# Reshaping a minibinder against a Variovorax protein

The target was a putative secreted protein from an unclassified Variovorax, and the binder was an 83-residue minibinder. Nothing was measured at the bench: all structures and effects on binding were computed predictions.

Target sequence: MRKQVLAVLAATLLGSSAFAADNANVQVLANVQGTCKFLAAPDVNFGTLDPGAGGDVNAKTDVSFWCTKGANYTLNVGNGANFDSATTARRMKSATGDYIKYELSPVNASGIGTGRSTPLTFSMNALLRGSDYIDATVGEYQDTVQLTVTP

Starting binder sequence: MKKRYYVEVDVYDKNGDEVYEFELKNMKSLEEAREESEKKLKEFGITLKNIGVQANIAFIIPVKKDGKSYSVSTWTKEYEVED

Co-folded model of the target and the binder:
């Protein structure tokens, strides 16, 4: 007498019949795209230069941007509008066509985005050497430098 | 499938505050996107030639408007549409 064995087999057969319920799965899909954007690029301003002082002058800017969280990015600093290919030097230019050399560092960076809500900063330093401005013609000097960031 | 371009252009003052913004949709080429962006910037009083417009690359460049410093930022996307 093994009524439990028959009951167990019948229960499993009835359990198999219970699989007649209709079920379906729906995939929900998305792709988060790698994107970078600039938010701010304040000017670099060396201020008033005094040839009588003759010392090196430093100035900074903090460029703000964001990239998608987890996206690799590369940032590049352009050569500026007055680049001299013969000396590989960036220059500022006056209204009278005179030049002053200057240096930027760093001129590239790479990293990983932290998301739109957590902006990144690229800190760029500019150096103006005394030897480059002590004999410069009087006037106002400027240059335009373009930055790029690629995800 | 055909390629189209989207461009967003933002203008920031020297304090980092946004003072002008526009977007261009359904541009048929990068050259068209560049030309239309420069045209709309000129309507705002900014003359800028060869603005940075390349697929999936962001650019920022300093500019002057009425003797004051600003920055122009661009962002361009490439996408496909049906023929």
């Amino acid at each position: 007498m093994r009524k439990q064995v028959l009951a167990v087999l019948a229960a499993t057969l009835l359990g198999s019949s219970a699989f007649a319920a209709d079920n379906a799965n729906v995939q929900v899909l998305a792709n988060v795209q790698g994107t970078c954007k600039f938010l701010a690029a304040p000017d670099v301003n060396f201020g008033t230069l005094d040839p009588g002082a003759g010392g090196d002058v430093n100035a900074k800017t903090d460029v703000s941007f964001w990239c998608t969280k987890g996206a690799n990015y590369t940032l590049n600093v352009g050569n500026g509008a007055n680049f001299d290919s013969a000396t590989t030097a960036r220059r500022m230019k006056s209204a009278t066509g005179d030049y002053i050399k200057y240096e930027l560092s760093p001129v590239n960076a790479s990293g990983i985005g932290t998301g739109r809500s957590t902006p990144l900063t690229f800190s760029m330093n500019a150096l103006l050497r005394g030897s480059d401005y002590i004999d410069a013609t009087v006037g106002e000097y400027q240059d335009t430098v373009q930055l790029t960031v690629t995800p | 499938m055909k390629k189209r371009y989207y461009v967003e252009v933002d203008v920031y003052d020297k304090n980092g505050d946004e003072v002008y913004e526009f977007e261009l949709k359904n541009m048929k080429s990068l050259e068209e996107a560049r030309e239309e962006s420069e045209k709309k910037l000129k309507e705002f009083g900014i003359t800028l030639k060869n603005i940075g417009v390349q697929a999936n690359i962001a650019f920022i460049i300093p500019v002057k408007k009425d003797g004051k410093s600003y920055s122009v930022s661009t962002w361009t996307k490439e996408y496909e549409v049906e023929d």

The site lay mainly along two target segments, Gln33 to Asp43 and Gln142 to Pro151. In the starting binder's third strand, Ala58 and Ile60 made backbone hydrogen bonds with target Val149 and Leu147, as neighboring strands do in a sheet. The binder's first and fourth strands met the other segment.

## 1. Binder positions 52, 56 and 61

Following Gly52 to Ala, Asn56 to His and Ile61 to Asp, predicted affinity fell sharply relative to the start, which was kept.

Gly52, in a loop, and Asn56, in the third strand, had only grazed the target, whereas Ile61 had rested against target Thr144 and Gln146. The candidate could not be placed reliably. Putting a charge at a packed position may have been costly, though the replacements were not tested separately.

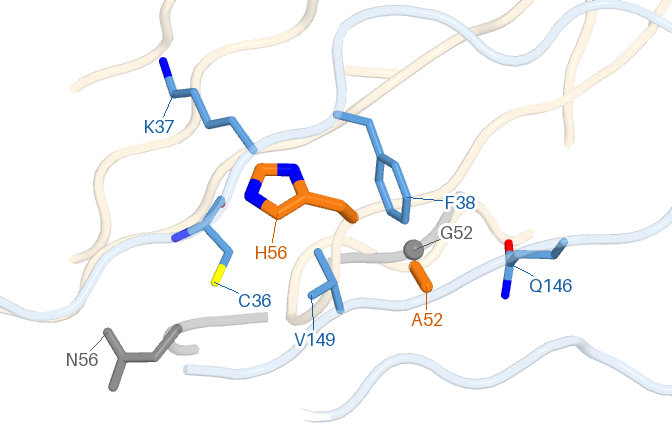
Asn56 to His and Gly52 to Ala are overlaid on the earlier pose, with old side chains gray, new ones orange and target residues, including Gln146 and Val149, blue. Throughout, dashed lines are the polar contacts of just the one model drawn; only those that persist from model to model count as bonds in the text.

## 2. Binder positions 58, 75 and 77

Under Ala58 to Tyr, Trp75 to Asn and Lys77 to Met, modelled binding was severely impaired, and the start remained the best design so far.

Ala58 had paired with target Val149, while in the fourth strand Trp75 had covered target Thr35 and Lys77 had hydrogen-bonded to target Gln33. No dependable complex emerged. Tyrosine may have crowded the paired strands, asparagine offers little packing surface, and methionine lacks lysine's hydrogen-bond donor.

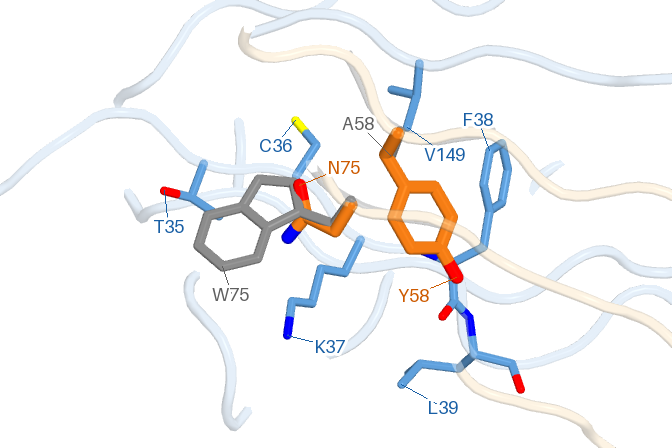
Ala58 to Tyr and Trp75 to Asn are overlaid on the earlier pose beside target Thr35, Phe38 and Val149.

## 3. Binder positions 8, 59 and 60

As a result of Glu8 to Asp, Phe59 to Gln and Ile60 to Leu, predicted affinity increased, and all three were carried forward.

Asp8 preserved the first strand's salt bridge to target Lys37. Gln59 only brushed target Gln146 and Thr148, where phenylalanine had packed. Leu60 kept the backbone bond and the contact with target Phe38, but leaned on target Leu147 instead of Ala40 and Ala41. Leucine branches farther from the backbone than isoleucine, which may have suited this hydrophobic patch.

Elsewhere, binder Ala58, Pro62 and Trp75 gained packing against target Cys36, Val145 and Pro151, respectively. Binder Ile61 lost its packing against target Thr144, and binder Ser71 its hydrogen bond to target Ala41. No single replacement could be credited.

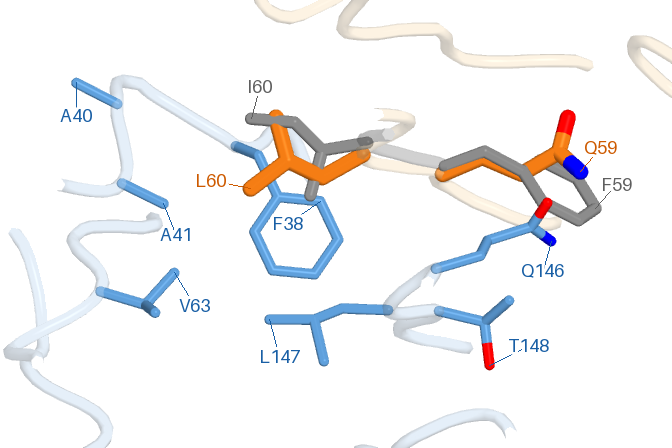
Ile60 to Leu and Phe59 to Gln appear with target Phe38, Gln146, Leu147 and Thr148.

## 4. Binder positions 10, 60 and 73

The prediction for Asp10 to Ile, Leu60 to Tyr and Ser73 to Asn was a large loss of binding, so candidate 3 stayed.

Asp10 had formed a salt bridge with target Lys37. Leu60 and Ser73 had both pressed against target Phe38, the serine also hydrogen-bonding to its backbone. The new arrangement was uncertain, but a missing charge and crowding around that phenylalanine were plausible causes.

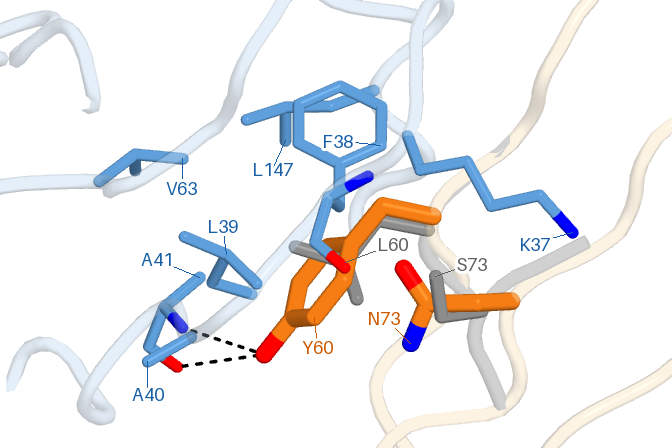
Leu60 to Tyr and Ser73 to Asn appear with target Lys37, Phe38 and Leu147.

## 5. Binder positions 8, 58 and 60

There was reason to expect that Asp8 to Glu, Ala58 to Asn and Leu60 to Ile made binding much weaker, and they were dropped.

No trustworthy placement was found. Because Glu8 and Ile60 had been accommodated in the starting design, suspicion fell on Asn58, a larger, polar residue where alanine's methyl group had nestled against target Cys36 and Phe38.

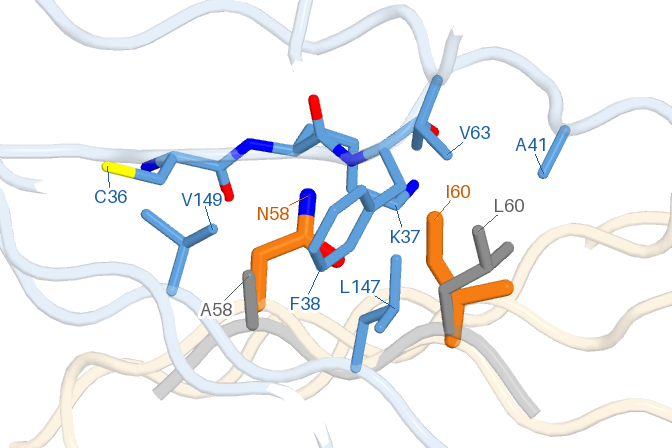
Leu60 to Ile and Ala58 to Asn are overlaid on the earlier pose beside target Cys36, Phe38 and Leu147.

## 6. Binder positions 60 and 74

After Leu60 to Tyr and Thr74 to Glu, computed affinity dropped far below that of candidate 3, which was retained.

Tyr60 kept the backbone pairing, lay against target Phe38, Ala40 and Ala41, and hydrogen-bonded to the Ala41 backbone. Binder Gln59 gained a hydrogen bond to target Gln146, while position 74 skimmed target Lys37 before and after. These contacts did not readily explain the drop, although leucine's packing against target Leu147 was gone.

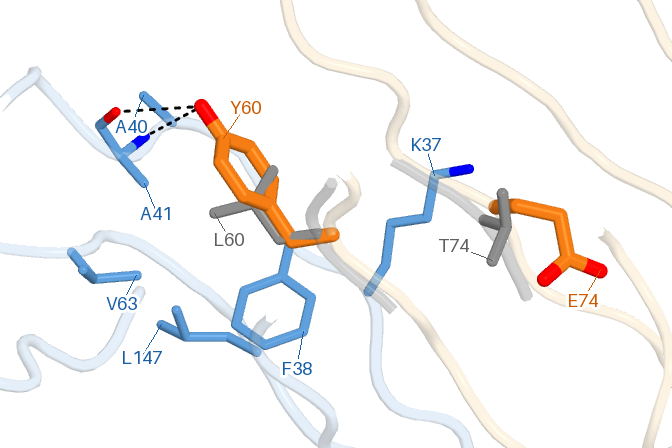
Leu60 to Tyr and Thr74 to Glu appear with target Lys37, Phe38, Ala41 and Leu147.

## 7. Binder positions 8, 56 and 59

With Asp8 to Leu, Asn56 to Tyr and Gln59 to Leu, predicted binding was greatly impaired, and none was kept.

Asn56 and Gln59 had made only glancing contacts, but Asp8 had paired with the charge of target Lys37, which leucine cannot do. Without a reliable complex, this remained just one possible explanation.

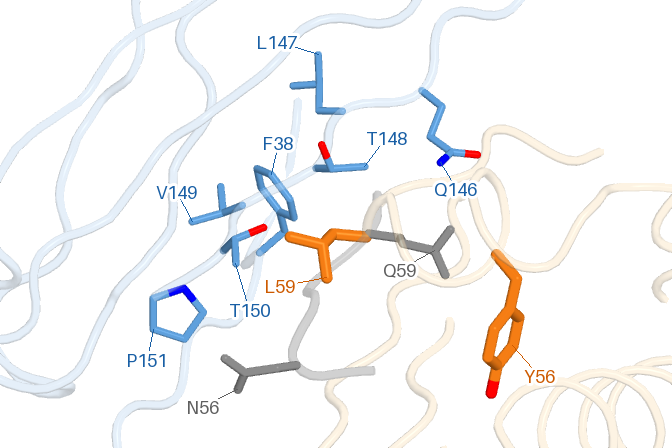
Gln59 to Leu and Asn56 to Tyr are overlaid on the earlier pose beside target Gln146, Thr148 and Thr150.

## 8. Binder positions 57, 59 and 61

As a result of Ile57 to Leu, Gln59 to Tyr and Ile61 to Met, modelled affinity decreased steeply, leaving candidate 3 in place.

Position 57 shifted from target Thr148 to Thr150, Tyr59 settled onto target Gln146 and Thr148, and Met61 kept isoleucine's contact with Gln146. Binder Asn56 gained a backbone hydrogen bond to target Thr150 and binder Leu60 reached target Ala41, but binder Ala58 lost its packing against target Cys36. That loss may have mattered, though the contacts offered no clear explanation.

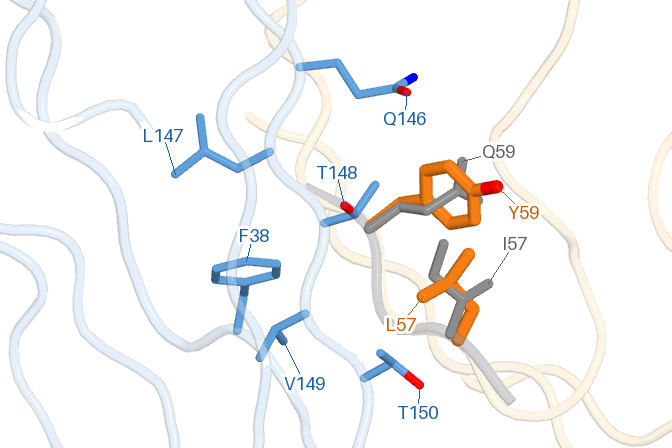
Gln59 to Tyr and Ile57 to Leu appear with target Gln146, Thr148 and Thr150.

## 9. Binder positions 8, 60 and 75

The computed verdict on Asp8 to Gln, Leu60 to Met and Trp75 to Ile was a heavy loss of binding, and the candidate was set aside.

Its position on the target was unresolved. Glutamine removed a charge facing target Lys37, methionine put a more flexible chain where leucine had met target Phe38 and Leu147, and isoleucine lacked the broad ring that had spanned target Thr35 and Pro151. Any of these could have contributed.

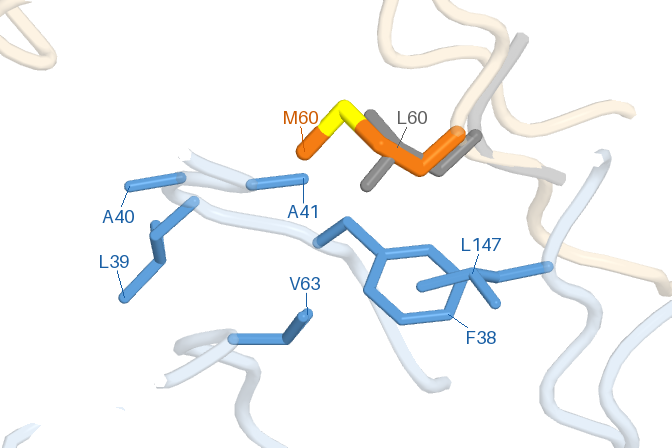
Leu60 to Met appears with target Phe38, Val63 and Leu147.

## 10. Binder positions 58, 60 and 75

Ala58 to Asn, Leu60 to Val and Trp75 to Phe were expected to make binding far weaker, so candidate 3 remained the best design so far.

The complex was again uncertain. Asparagine may have fitted poorly beside target Cys36 and Phe38, while valine and phenylalanine, though hydrophobic, may have been too small to reproduce the earlier packing.

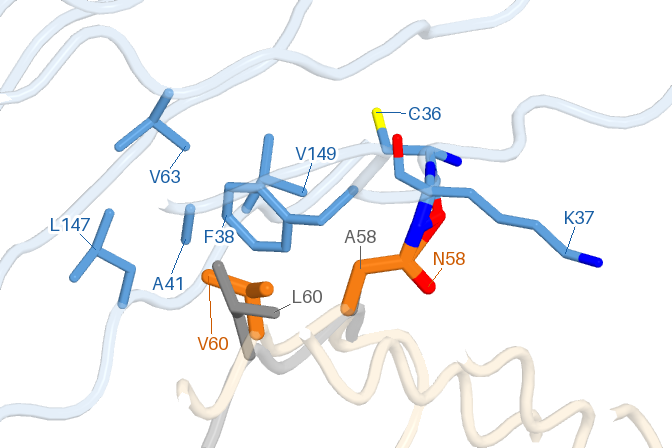
Ala58 to Asn and Leu60 to Val appear with target Cys36, Phe38, Leu147 and Val149.

## 11. Binder positions 8, 73 and 77

Following Asp8 to Thr, Ser73 to Tyr and Lys77 to Glu, predicted affinity decreased greatly relative to candidate 3, and the replacements were discarded.

No convincing placement emerged. Threonine could not form the salt bridge to target Lys37, tyrosine was perhaps too bulky for serine's place against target Phe38, and glutamate reversed the charge of a side chain that had hydrogen-bonded to target Gln33.

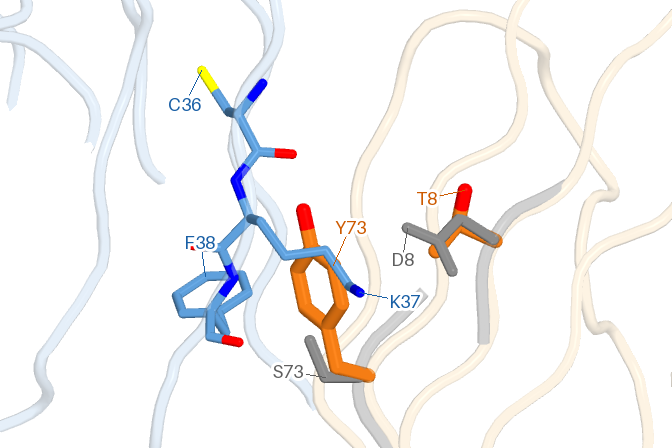
Ser73 to Tyr and Asp8 to Thr are overlaid on the earlier pose beside target Cys36, Lys37 and Phe38.

## 12. Binder positions 8 and 57

Under Asp8 to Glu and Ile57 to Ala, modelled binding improved, making this the best design so far.

Both positions loosened their contacts. Glu8 merely approached target Lys37, where aspartate had formed a salt bridge, and Ala57 skimmed target Thr148, Val149 and Thr150, where isoleucine had rested on Thr148. The contacts did not account for the gain.

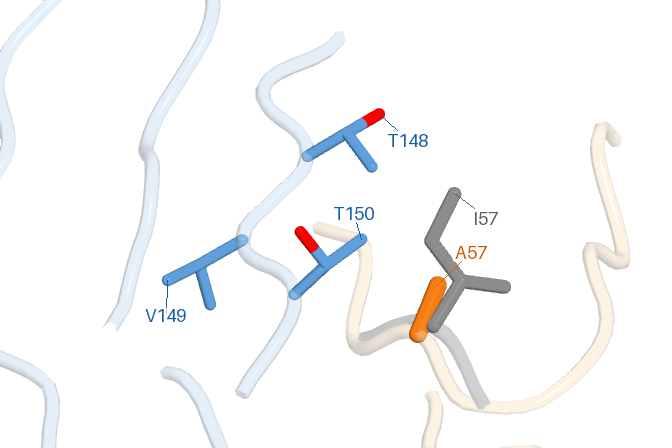
Ile57 to Ala appears with target Thr148, Val149 and Thr150.

## 13. Binder positions 57, 58 and 60

As a result of Ala57 to Leu, Ala58 to Leu and Leu60 to Ile, computed affinity fell steeply, and candidate 12 stayed.

All three lay in the strand that had paired with target Leu147 and Val149. The new geometry was unreliable, but Leu58 may have overfilled the space alanine had occupied against target Cys36 and Phe38.

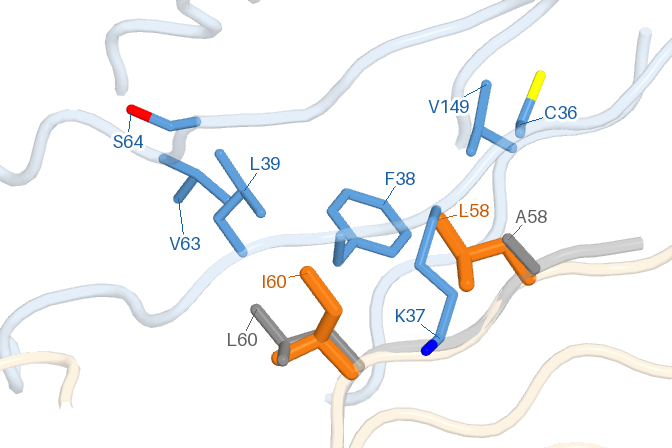
Ala58 to Leu and Leu60 to Ile are overlaid on the earlier pose beside target Cys36, Phe38 and Val149.

## 14. Binder positions 8, 48 and 57

The prediction for Glu8 to Asp, Leu48 to Val and Ala57 to Glu was a gain in binding over candidate 12, and all three were carried forward.

Asp8 restored the salt bridge to target Lys37. Glu57 lay against target Thr148 and Thr150, which alanine had scarcely reached, and a long chain with a polar tip may suit these threonines. Loop position 48 had no lasting target contact before or after, and binder Gln59 lost packing against target Gln146. Each replacement's share of the gain remained unknown.

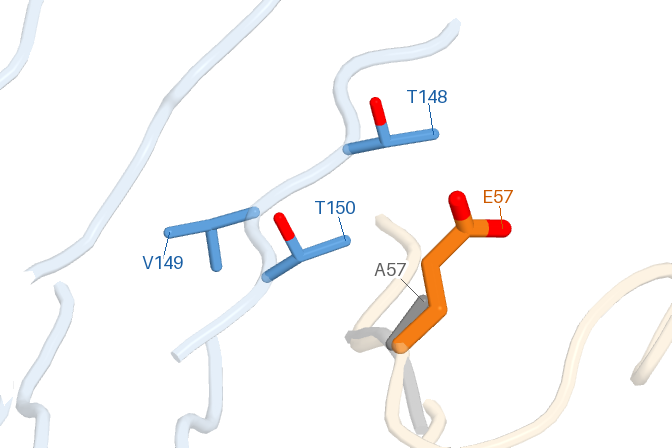
Ala57 to Glu appears with target Thr148, Val149 and Thr150.

## 15. Binder positions 58 and 60

There was reason to expect that Ala58 to Ile and Leu60 to Tyr made binding much weaker, so candidate 14 was kept.

Both original residues had combined backbone pairing with packing against target Phe38. Enlarging them together may have pushed the strands apart, although no dependable structure was available to show this.

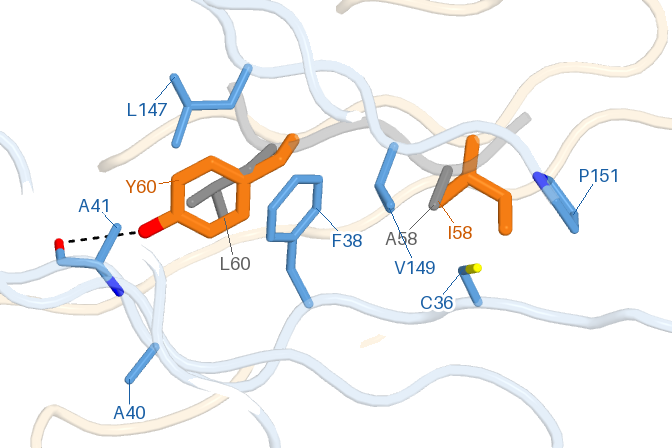
Leu60 to Tyr and Ala58 to Ile appear with target Cys36, Phe38, Leu147 and Val149.

## 16. Binder positions 60, 69 and 77

After Leu60 to Gln, Ser69 to His and Lys77 to Asn, predicted affinity was far below that of the best design so far, and none was adopted.

Ser69 had only grazed target Asp43, and Lys77 had lain against target Gln33. The candidate could not be positioned with confidence. A polar amide in leucine's place against target Phe38 and Leu147 was a plausible liability.

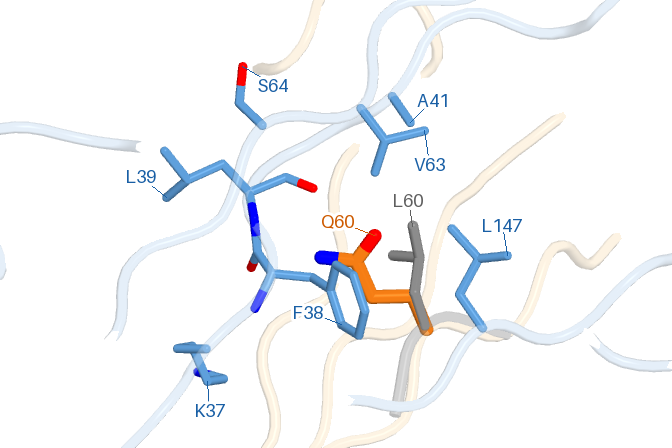
Leu60 to Gln is overlaid on the earlier pose beside target Phe38, Val63 and Leu147.

## The resulting design and the target's preferences

Candidate 14 was the best overall, with a confidently modelled interface and far better predicted binding than the start. Its net replacements were Glu8 to Asp, Leu48 to Val, Ile57 to Glu, Phe59 to Gln and Ile60 to Leu.

Final binder sequence: MKKRYYVDVDVYDKNGDEVYEFELKNMKSLEEAREESEKKLKEFGITVKNIGVQANEAQLIPVKKDGKSYSVSTWTKEYEVED

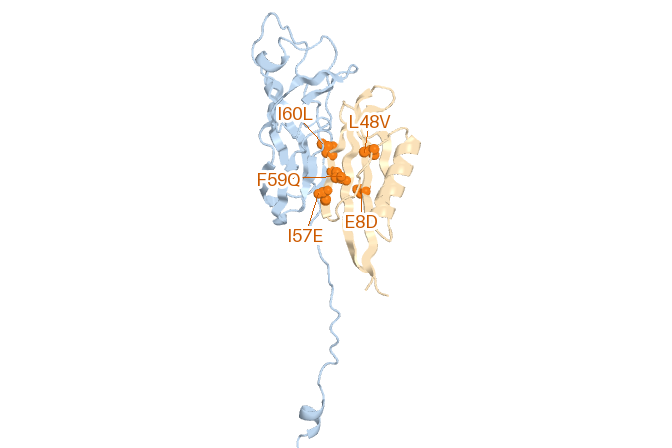
The final complex shows the target in pale blue, the binder in pale orange and side chains that differ from the start as orange spheres.

The predictions favored a binder strand paired with target Leu147 and Val149, carrying a small Ala58 against target Cys36 and Phe38 and a hydrophobic Leu60 against target Phe38 and Leu147. On either side, binder Glu57 met target Thr148 and Thr150, and nonpolar Ile61 and Pro62 covered target Thr144 to Gln146. They also favored acidic residues at binder positions 8 and 10 near target Lys37, a compact Ser73 bonded to the backbone of target Phe38, and a broad Trp75 across target Gly34 to Lys37 and Pro151. Binder Tyr12 rested on target Leu39 and Ala40, and binder Lys77 on target Gln33.

Because replacements always came in groups, preferences at single positions remained inferences. With that caution, the predictions argued against enlarging binder Ala58 or Ser73, exchanging Leu60, shrinking Trp75, replacing Ile61 or Lys77, or removing the negative charges facing target Lys37.